The target was an ATPase from a Nitrospirota bacterium, possibly one domain of a larger protein. The starting design was a minibinder of 89 residues folded as three helices.

Target: MFIRLIAPESLHLGFASAGVECIPVETAQDAWPVIAESIAQPDLAILLIATTIAEPWRAELEQVQASRAFPLILEIPDLAHEPPRGADILSSLMTRFGLKV

Starting design: SGREIIRAILAEGIKLLYSAVMAVMEGIGKDPEKAIKYVEKAKKGVEELIEELKKNKSIPKKLKDIAIAILREIIRHLDRLIEKLKEEQ

Folding the sequences together gives this model.
Amino acid sequence: MFIRLIAPESLHLGFASAGVECIPVETAQDAWPVIAESIAQPDLAILLIATTIAEPWRAELEQVQASRAFPLILEIPDLAHEPPRGADILSSLMTRFGLKV
Amino acid sequence: SGREIIRAILAEGIKLLYSAVMAVMEGIGKDPEKAIKYVEKAKKGVEELIEELKKNKSIPKKLKDIAIAILREIIRHLDRLIEKLKEEQ
Repeated sequence: MFIRLIAPESLHLGFASAGVECIPVETAQDAWPVIAESIAQPDLAILLIATTIAEPWRAELEQVQASRAFPLILEIPDLAHEPPRGADILSSLMTRFGLKV
Repeated sequence: SGREIIRAILAEGIKLLYSAVMAVMEGIGKDPEKAIKYVEKAKKGVEELIEELKKNKSIPKKLKDIAIAILREIIRHLDRLIEKLKEEQ
């Protein structure tokens, strides 16, 4: 199982340093073939998509998530220019993403 | 319901990885020792998610095993970040 990031190349460095597979997509209109190919991968566990790339495709992405257990599809906001600090970042991200436990 | 719990736990695991990646990017050139401590704390958080998942008996075993494998993959990514930070010291 693996994790993939679909994002503009400017967002790749930190994730690539962690060994996450990163696919460059610079414009949202060109993104769907890459997204659809990723969703078709049988061993993909998590698909991360930059918010700017995911925005026009949210209805399609939501439909995929409703019909499938995997992959988990998660939008990544652009936090590269405002890097997180300490454990308080987790609380902030949970609020931003609207997650409940 | 079990499916919703799995998604929430995996999303939390990814948030820990994401925040660790961001901390490493800021820490390069400033304080790599603090960045290492933060990534280690994130790793501990993912390990706690694994233990929480193991304790949940209402989740089907097959789905639980898949989720644990994914959380262990996240831990491997956090370990790579720690290795890179230690090499720069």

All structures and binding effects described here were computed; nothing was measured.

The starting design had no reliable placement on the target, so none of its contacts could be described at the outset. Its first helix carried a run of nonpolar residues broken by charged ones, and the second and third helices were rich in lysine and glutamate. On the target, the surface in play mixed nonpolar side chains such as L72, L93 and F97 with small residues such as G14, S17 and A18. Each trial below altered the best design so far.

## Trial 1: S19A

The mutation S19A fell in the middle of the binder's helix 1. What S19 had touched was unknown, because the starting complex had not settled into a dependable arrangement.

The change was expected to enhance affinity, and S19A was carried forward. A19 now rested against the target's L93. A likely reason is that a small nonpolar side chain suits a leucine better than serine's hydroxyl does.

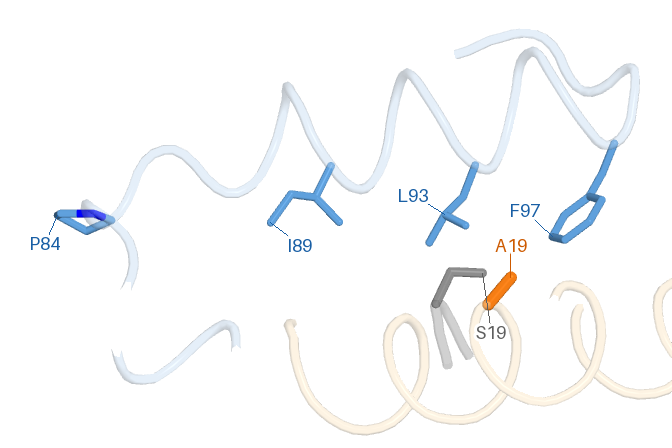
Close-up of S19A, with the old side chain in gray, the new one in orange and the target's P84, I89, L93 and F97 in blue. Dashes in these pictures mark polar contacts in a single prediction; the discussion ignores those that don't recur across predictions.

## Trial 2: I66R

I66R replaced a nonpolar residue on the binder's helix 3 with a long, positively charged one. I66 had been in contact with the target's M1 and F70.

This mutation was expected to enhance affinity strongly, and it was kept. R66 still lay against F70 but no longer made steady contact with M1. Elsewhere, the binder's R7 gained a hydrogen bond to the backbone of the target's Q65, and L16 reached L99. Perhaps arginine suited this spot because its long chain can cover an aromatic ring while its charge stays in water.

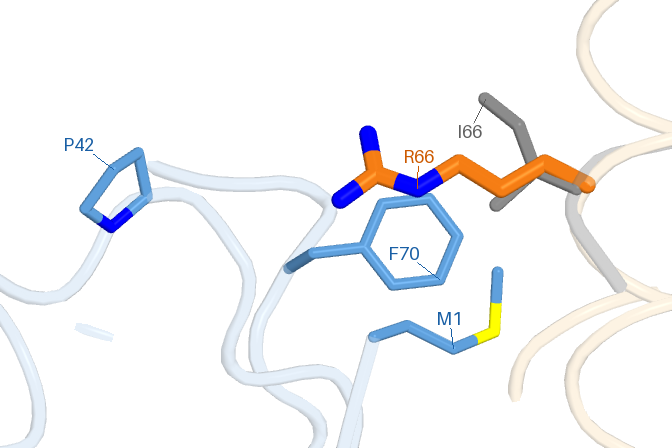
Close-up of I66R with the target's M1, P42 and F70.

## Trial 3: E12Q, V21F, R66M

Three mutations were made together. On helix 1, E12Q removed a negative charge from a residue that only grazed the target's F97 and L99, and V21F enlarged a side chain resting on G14 and F15. On helix 3, R66M swapped the arginine against F70 for an uncharged methionine.

The set was expected to reduce affinity severely, and it was dropped. The model no longer found a dependable placement, so there were no new contacts to compare. Loss of charge at two positions and added bulk at a third are all possible causes, and this trial could not separate them.

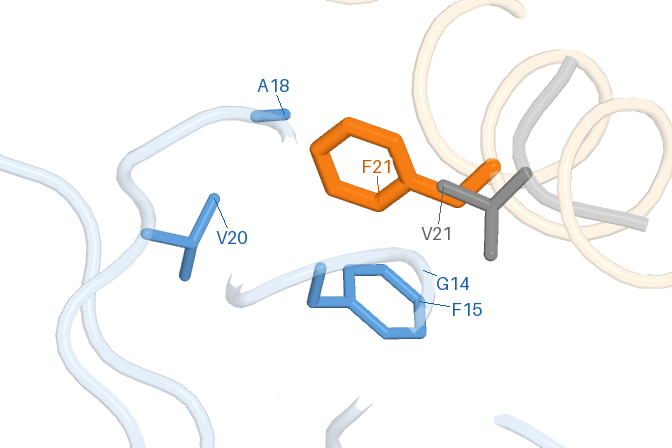
Close-up of V21F with the target's G14, F15, A18 and V20.

## Trial 4: R80K

R80K exchanged one positively charged residue for another on helix 3. R80 had lain against the target's A18.

Affinity was expected to stay about the same, and the best design so far kept R80. K80 touched A18 just as the arginine had. Both side chains are long and positively charged, which probably explains the small effect.

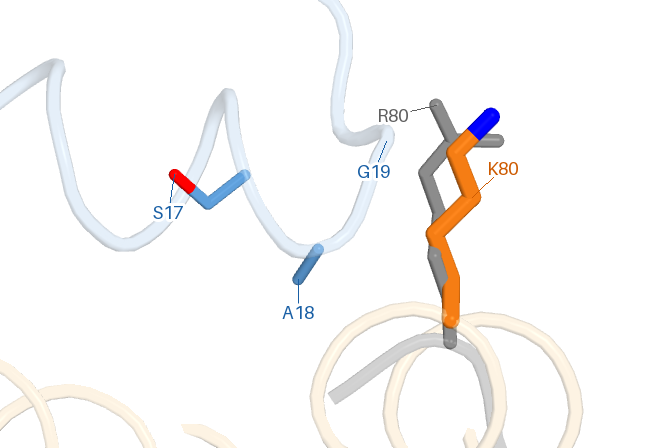
Close-up of R80K with the target's S17, A18 and G19.

## Trial 5: L10H

L10H put a polar, ring-bearing side chain near the start of helix 1. L10 had been packed against the target's L72.

The mutation was expected to reduce affinity severely and was not kept. The predicted complex lost its reliable placement, leaving no contacts to read for H10. Histidine is more polar than leucine and probably a poorer partner for L72.

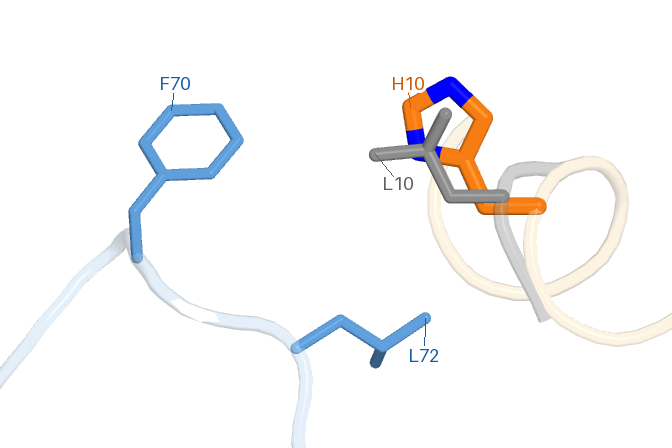
Close-up of L10H with the target's F70 and L72.

## Trial 6: R7K, E12Q

Both mutations were on helix 1. R7 had made hydrogen bonds to the backbone of the target's Q65 and R68 while lying against L72. E12 had only brushed F97 and L99.

Together they were expected to reduce affinity severely, so both were dropped. K7 kept its contact with L72 but lost both hydrogen bonds, and Q12 had no lasting contact with the target. The lost hydrogen bonds may have contributed, but the pair did not show how much each mutation mattered.

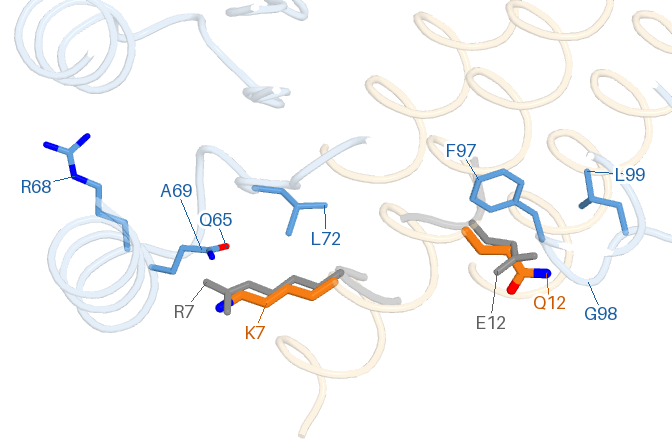
Close-up of R7K and E12Q with the target's Q65, R68, A69, L72, F97, G98 and L99.

## Trial 7: V24Y, E51K

V24Y placed a large aromatic residue on helix 1, and E51K reversed a charge on helix 2. Neither V24 nor E51 had held a steady contact with the target.

The pair was expected to enhance affinity, and both mutations were carried forward. Y24 now lay against the target's S17, while K51 still touched nothing steadily; the binder's L16 lost its contact with L99. The larger side chain at 24 may have helped by reaching the target, but E51K was never tested alone, so the credit remains shared.

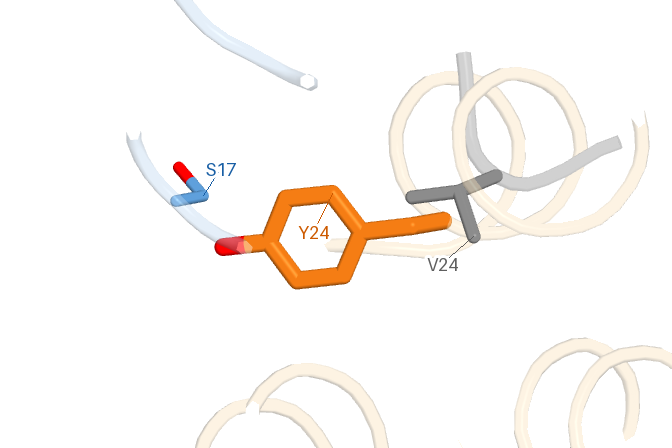
Close-up of V24Y with the target's S17.

## Trial 8: M25L

M25L traded one nonpolar side chain for another on helix 1. M25 had rested on the target's L13 and G14.

Affinity was expected to be essentially unchanged, and M25 stayed in the best design so far. L25 met the same two residues. Similar size and similar nonpolar character probably account for the match.

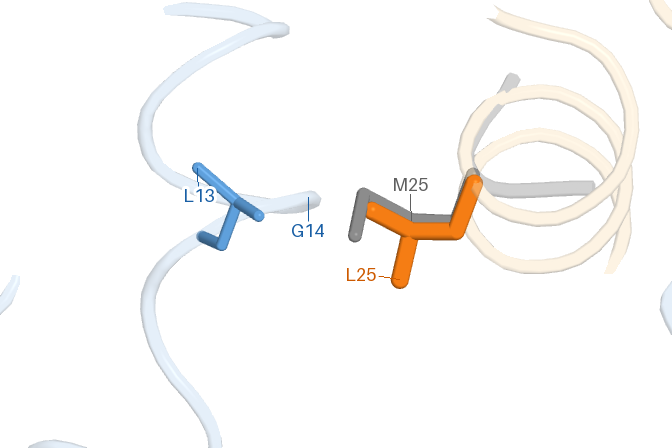
Close-up of M25L with the target's L13 and G14.

## Trial 9: R66I

R66I returned helix 3 position 66 to its original isoleucine, now in the company of the later mutations. R66 had been lying against the target's F70.

The mutation was expected to reduce affinity, and R66 was retained. The contacts alone did not explain this: I66 touched both M1 and F70, L16 gained F97, and the binder's K41 gained a hydrogen bond to the backbone of K100. Losing the positive charge may have cost more than the added contacts returned.

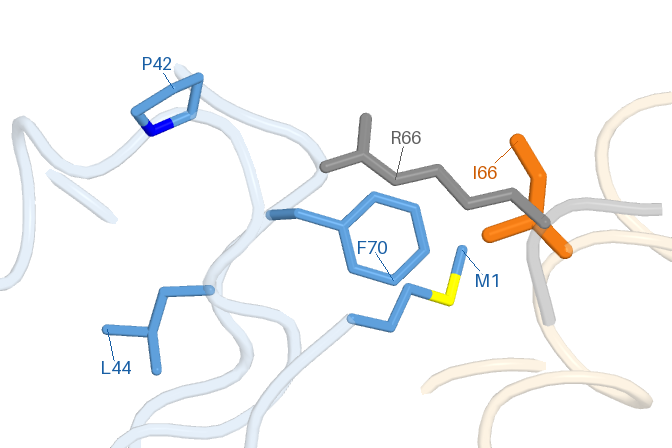
Close-up of R66I with the target's M1, P42, L44 and F70.

## Trial 10: Y18F

Y18F removed a hydroxyl from an aromatic residue on helix 1. Y18 had been among the target's F15, I76, P77, L79, L93 and F97, with a hydrogen bond to the backbone of P77.

No real change in affinity was expected, and the tyrosine stayed. F18 kept F15, P77 and L79, gave up the hydrogen bond and picked up P84 and I89. The shared aromatic ring probably did most of the work in this nonpolar pocket.

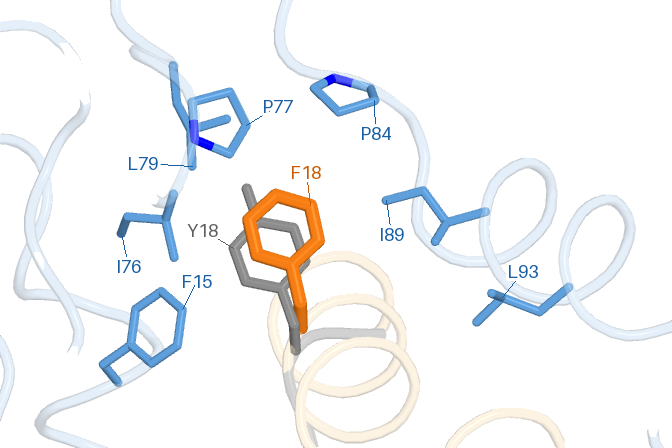
Close-up of Y18F with the target's F15, I76, P77, L79, P84, I89 and L93.

## Trial 11: Y24H

Y24H set a smaller, more polar ring at helix 1 position 24. Y24 had lain against the target's S17.

Affinity was expected to hold about level, and Y24 was left in place. H24 also touched S17, although the neighboring Y18 lost its contact with L79. Apparently this spot did not depend on tyrosine in particular, as either ring could reach the serine.

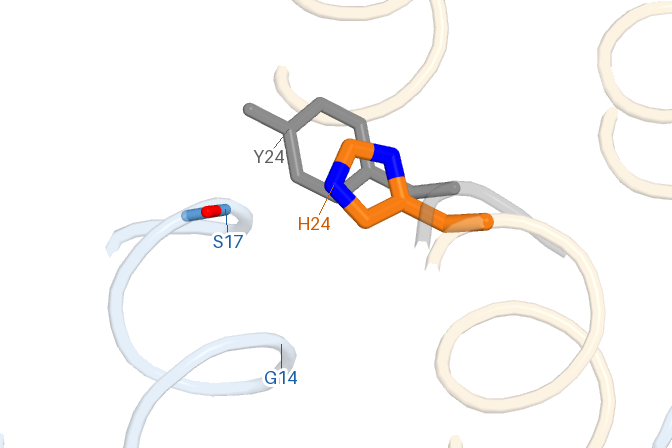
Close-up of Y24H with the target's G14 and S17.

## Trial 12: G2P

G2P changed a residue at the beginning of helix 1. G2 had made no steady contact with the target.

The mutation was expected to leave affinity much as it was, and G2 remained. P2 made no steady contact either, which fits a position lying away from the interface.

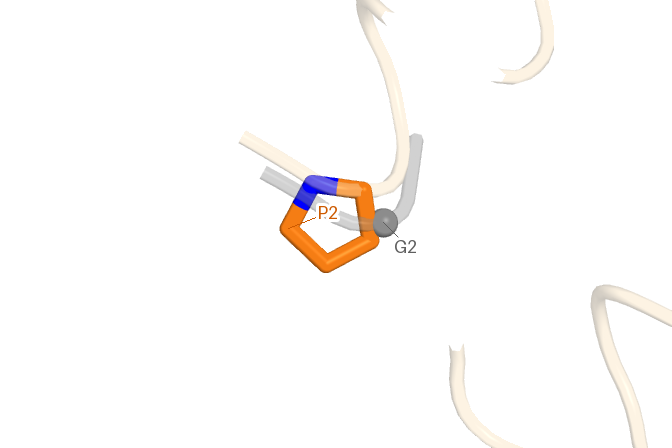
Close-up of G2P, with no target residue close enough to be drawn.

## Trial 13: R3V, L10G, I74M

This trial combined two mutations on helix 1 with one on helix 3. R3 had hydrogen-bonded to the backbone of the target's R68 and rested on A69; L10 had packed against L72; I74 had only skimmed I3 and I46.

The combination was expected to reduce affinity, and none of it was kept. V3 held on to A69 without the hydrogen bond, G10 left only faint contact with L72 and L74, and M74 reached I46. The binder's H77 gained I3, while R7 lost L72. Glycine's lack of a side chain at position 10 is a plausible weakness, though the trial did not isolate it.

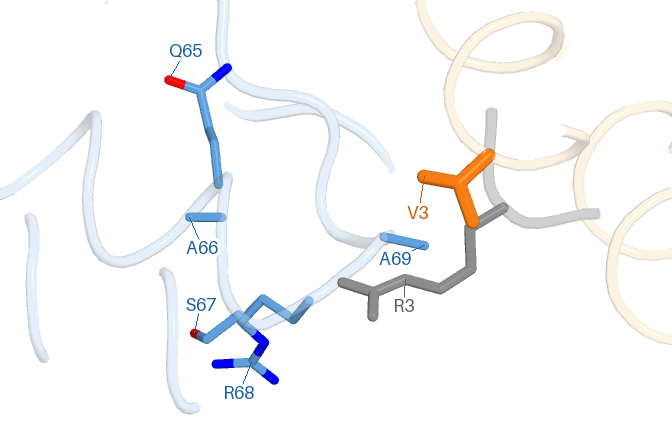
Close-up of R3V with the target's Q65, A66, S67, R68 and A69.

## Trial 14: R3E, R7K

R3E reversed a charge on helix 1, and R7K kept one. R3 had bonded to the backbone of the target's R68 and touched A69. R7 had bonded to the backbone of Q65 and R68 and lain against Q65 and L72.

The pair was expected to leave affinity about the same, and both arginines stayed in the best design so far. E3 still touched A69. K7 retained the hydrogen bond to the backbone of Q65 and the contact with L72, and added A69; L10 gained F70. These surviving contacts may explain why the losses mattered little.

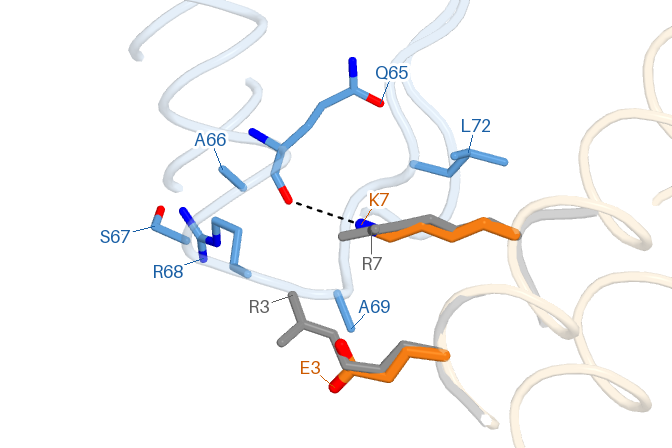
Close-up of R7K and R3E with the target's Q65, A66, S67, R68, A69 and L72.

## Trial 15: E73D, L81S

Both mutations were on helix 3. E73D shortened an acidic side chain that had merely grazed the target's M1, and L81S replaced a leucine packed on S17 and A18 with a small polar residue.

Together they were expected to reduce affinity severely, and they were discarded. The complex lost its dependable placement, so no new contacts could be described. Loss of the nonpolar side chain at 81 is a reasonable suspect, but E73D was changed alongside it.

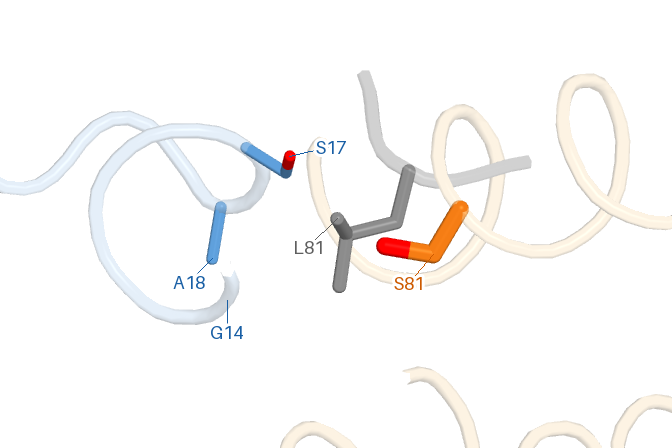
Close-up of L81S with the target's G14, S17 and A18.

## Trial 16: K15Q

K15Q took a positive charge off helix 1. K15 had lain along the target's F97 and L99.

Affinity was expected to be little altered, and K15 was kept. Q15 shifted its contact to L93. Evidently the charge was not essential here, and the glutamine still found a nonpolar neighbor.

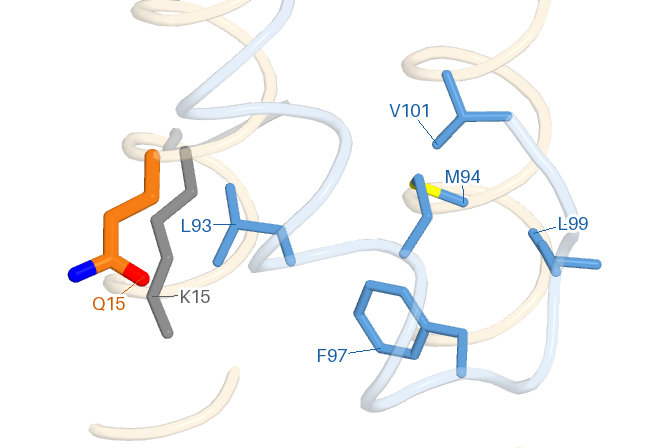
Close-up of K15Q with the target's L93, M94, F97, L99 and V101.

## Trial 17: R3V, A67G, I70T

R3V was on helix 1; A67G and I70T were on helix 3. R3 had bonded to the backbone of the target's R68 and touched A69, A67 had held no steady contact, and I70 had packed among M1, A45, I46 and F70.

The three together were expected to enhance affinity, and all were carried forward. V3 kept A69 but not the hydrogen bond, G67 just grazed F70, and T70 kept A45 and I46. Elsewhere, L16 gained F97, Y24 gained G14, and K41 gained a hydrogen bond to the backbone of K100. Those new contacts may have outweighed the losses, but no single mutation could be credited.

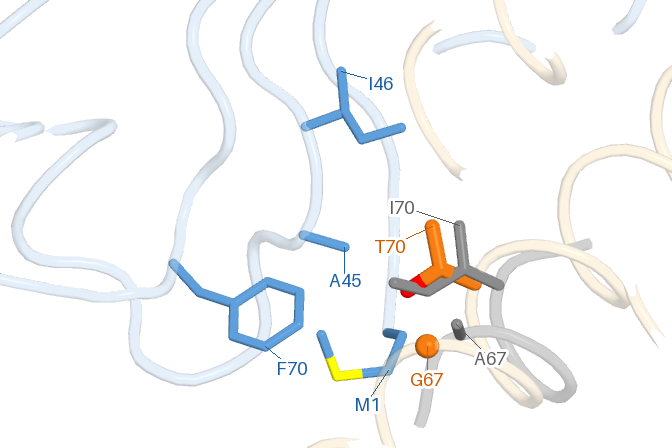
Close-up of I70T and A67G with the target's M1, A45, I46 and F70.

## The final design

The overall best was the design from trial 17, carrying S19A, I66R, V24Y, E51K, R3V, A67G and I70T. It was expected to bind far more strongly than the starting design, and its placement was now predicted with confidence.

Final design: SGVEIIRAILAEGIKLLYAAVMAYMEGIGKDPEKAIKYVEKAKKGVEELIKELKKNKSIPKKLKDRGIATLREIIRHLDRLIEKLKEEQ

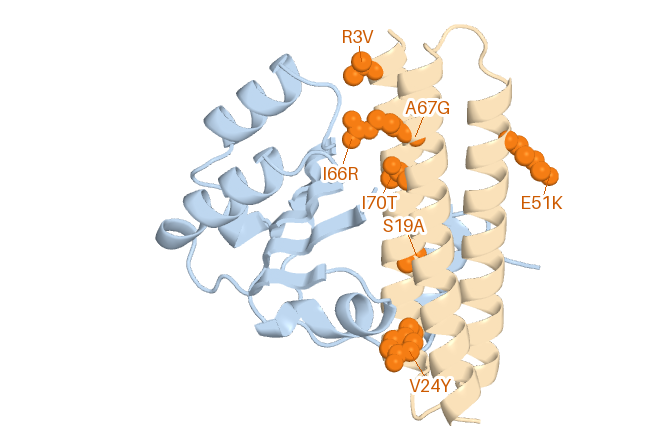
The whole final complex, with the target in pale blue, the binder in pale orange and the side chains that differ from the start as orange spheres.

## What this target wants from a binder

The predictions favored a nonpolar face on helix 1. Leucine at 10 suited the F70 and L72 region, and histidine there was expected to be very costly. An aromatic ring at 18 served the pocket around F15, P77 and L79, with or without a hydroxyl. Alanine at 19 fitted beside L93, methionine or leucine at 25 suited L13 and G14, and tyrosine or histidine at 24 could meet S17.

On helix 3, arginine at 66 was favored over isoleucine beside F70, even though isoleucine made more contacts. Position 80 accepted either arginine or lysine near A18. Leucine at 81 seems worth keeping against S17 and A18, though its replacement was tested only alongside E73D.

Some positions gave more latitude. At 3, valine appeared in both a weaker and a stronger combination, so the arginine's hydrogen bond did not look essential. Lysine at 7 was tolerated in one pairing but not in the one with E12Q. As E12Q appeared in two sets with severe predicted losses, E12 is best left alone until tested singly. On helix 2, K41 met the target's K100 and V101 in the final complex, but it was never varied, so its importance remains open.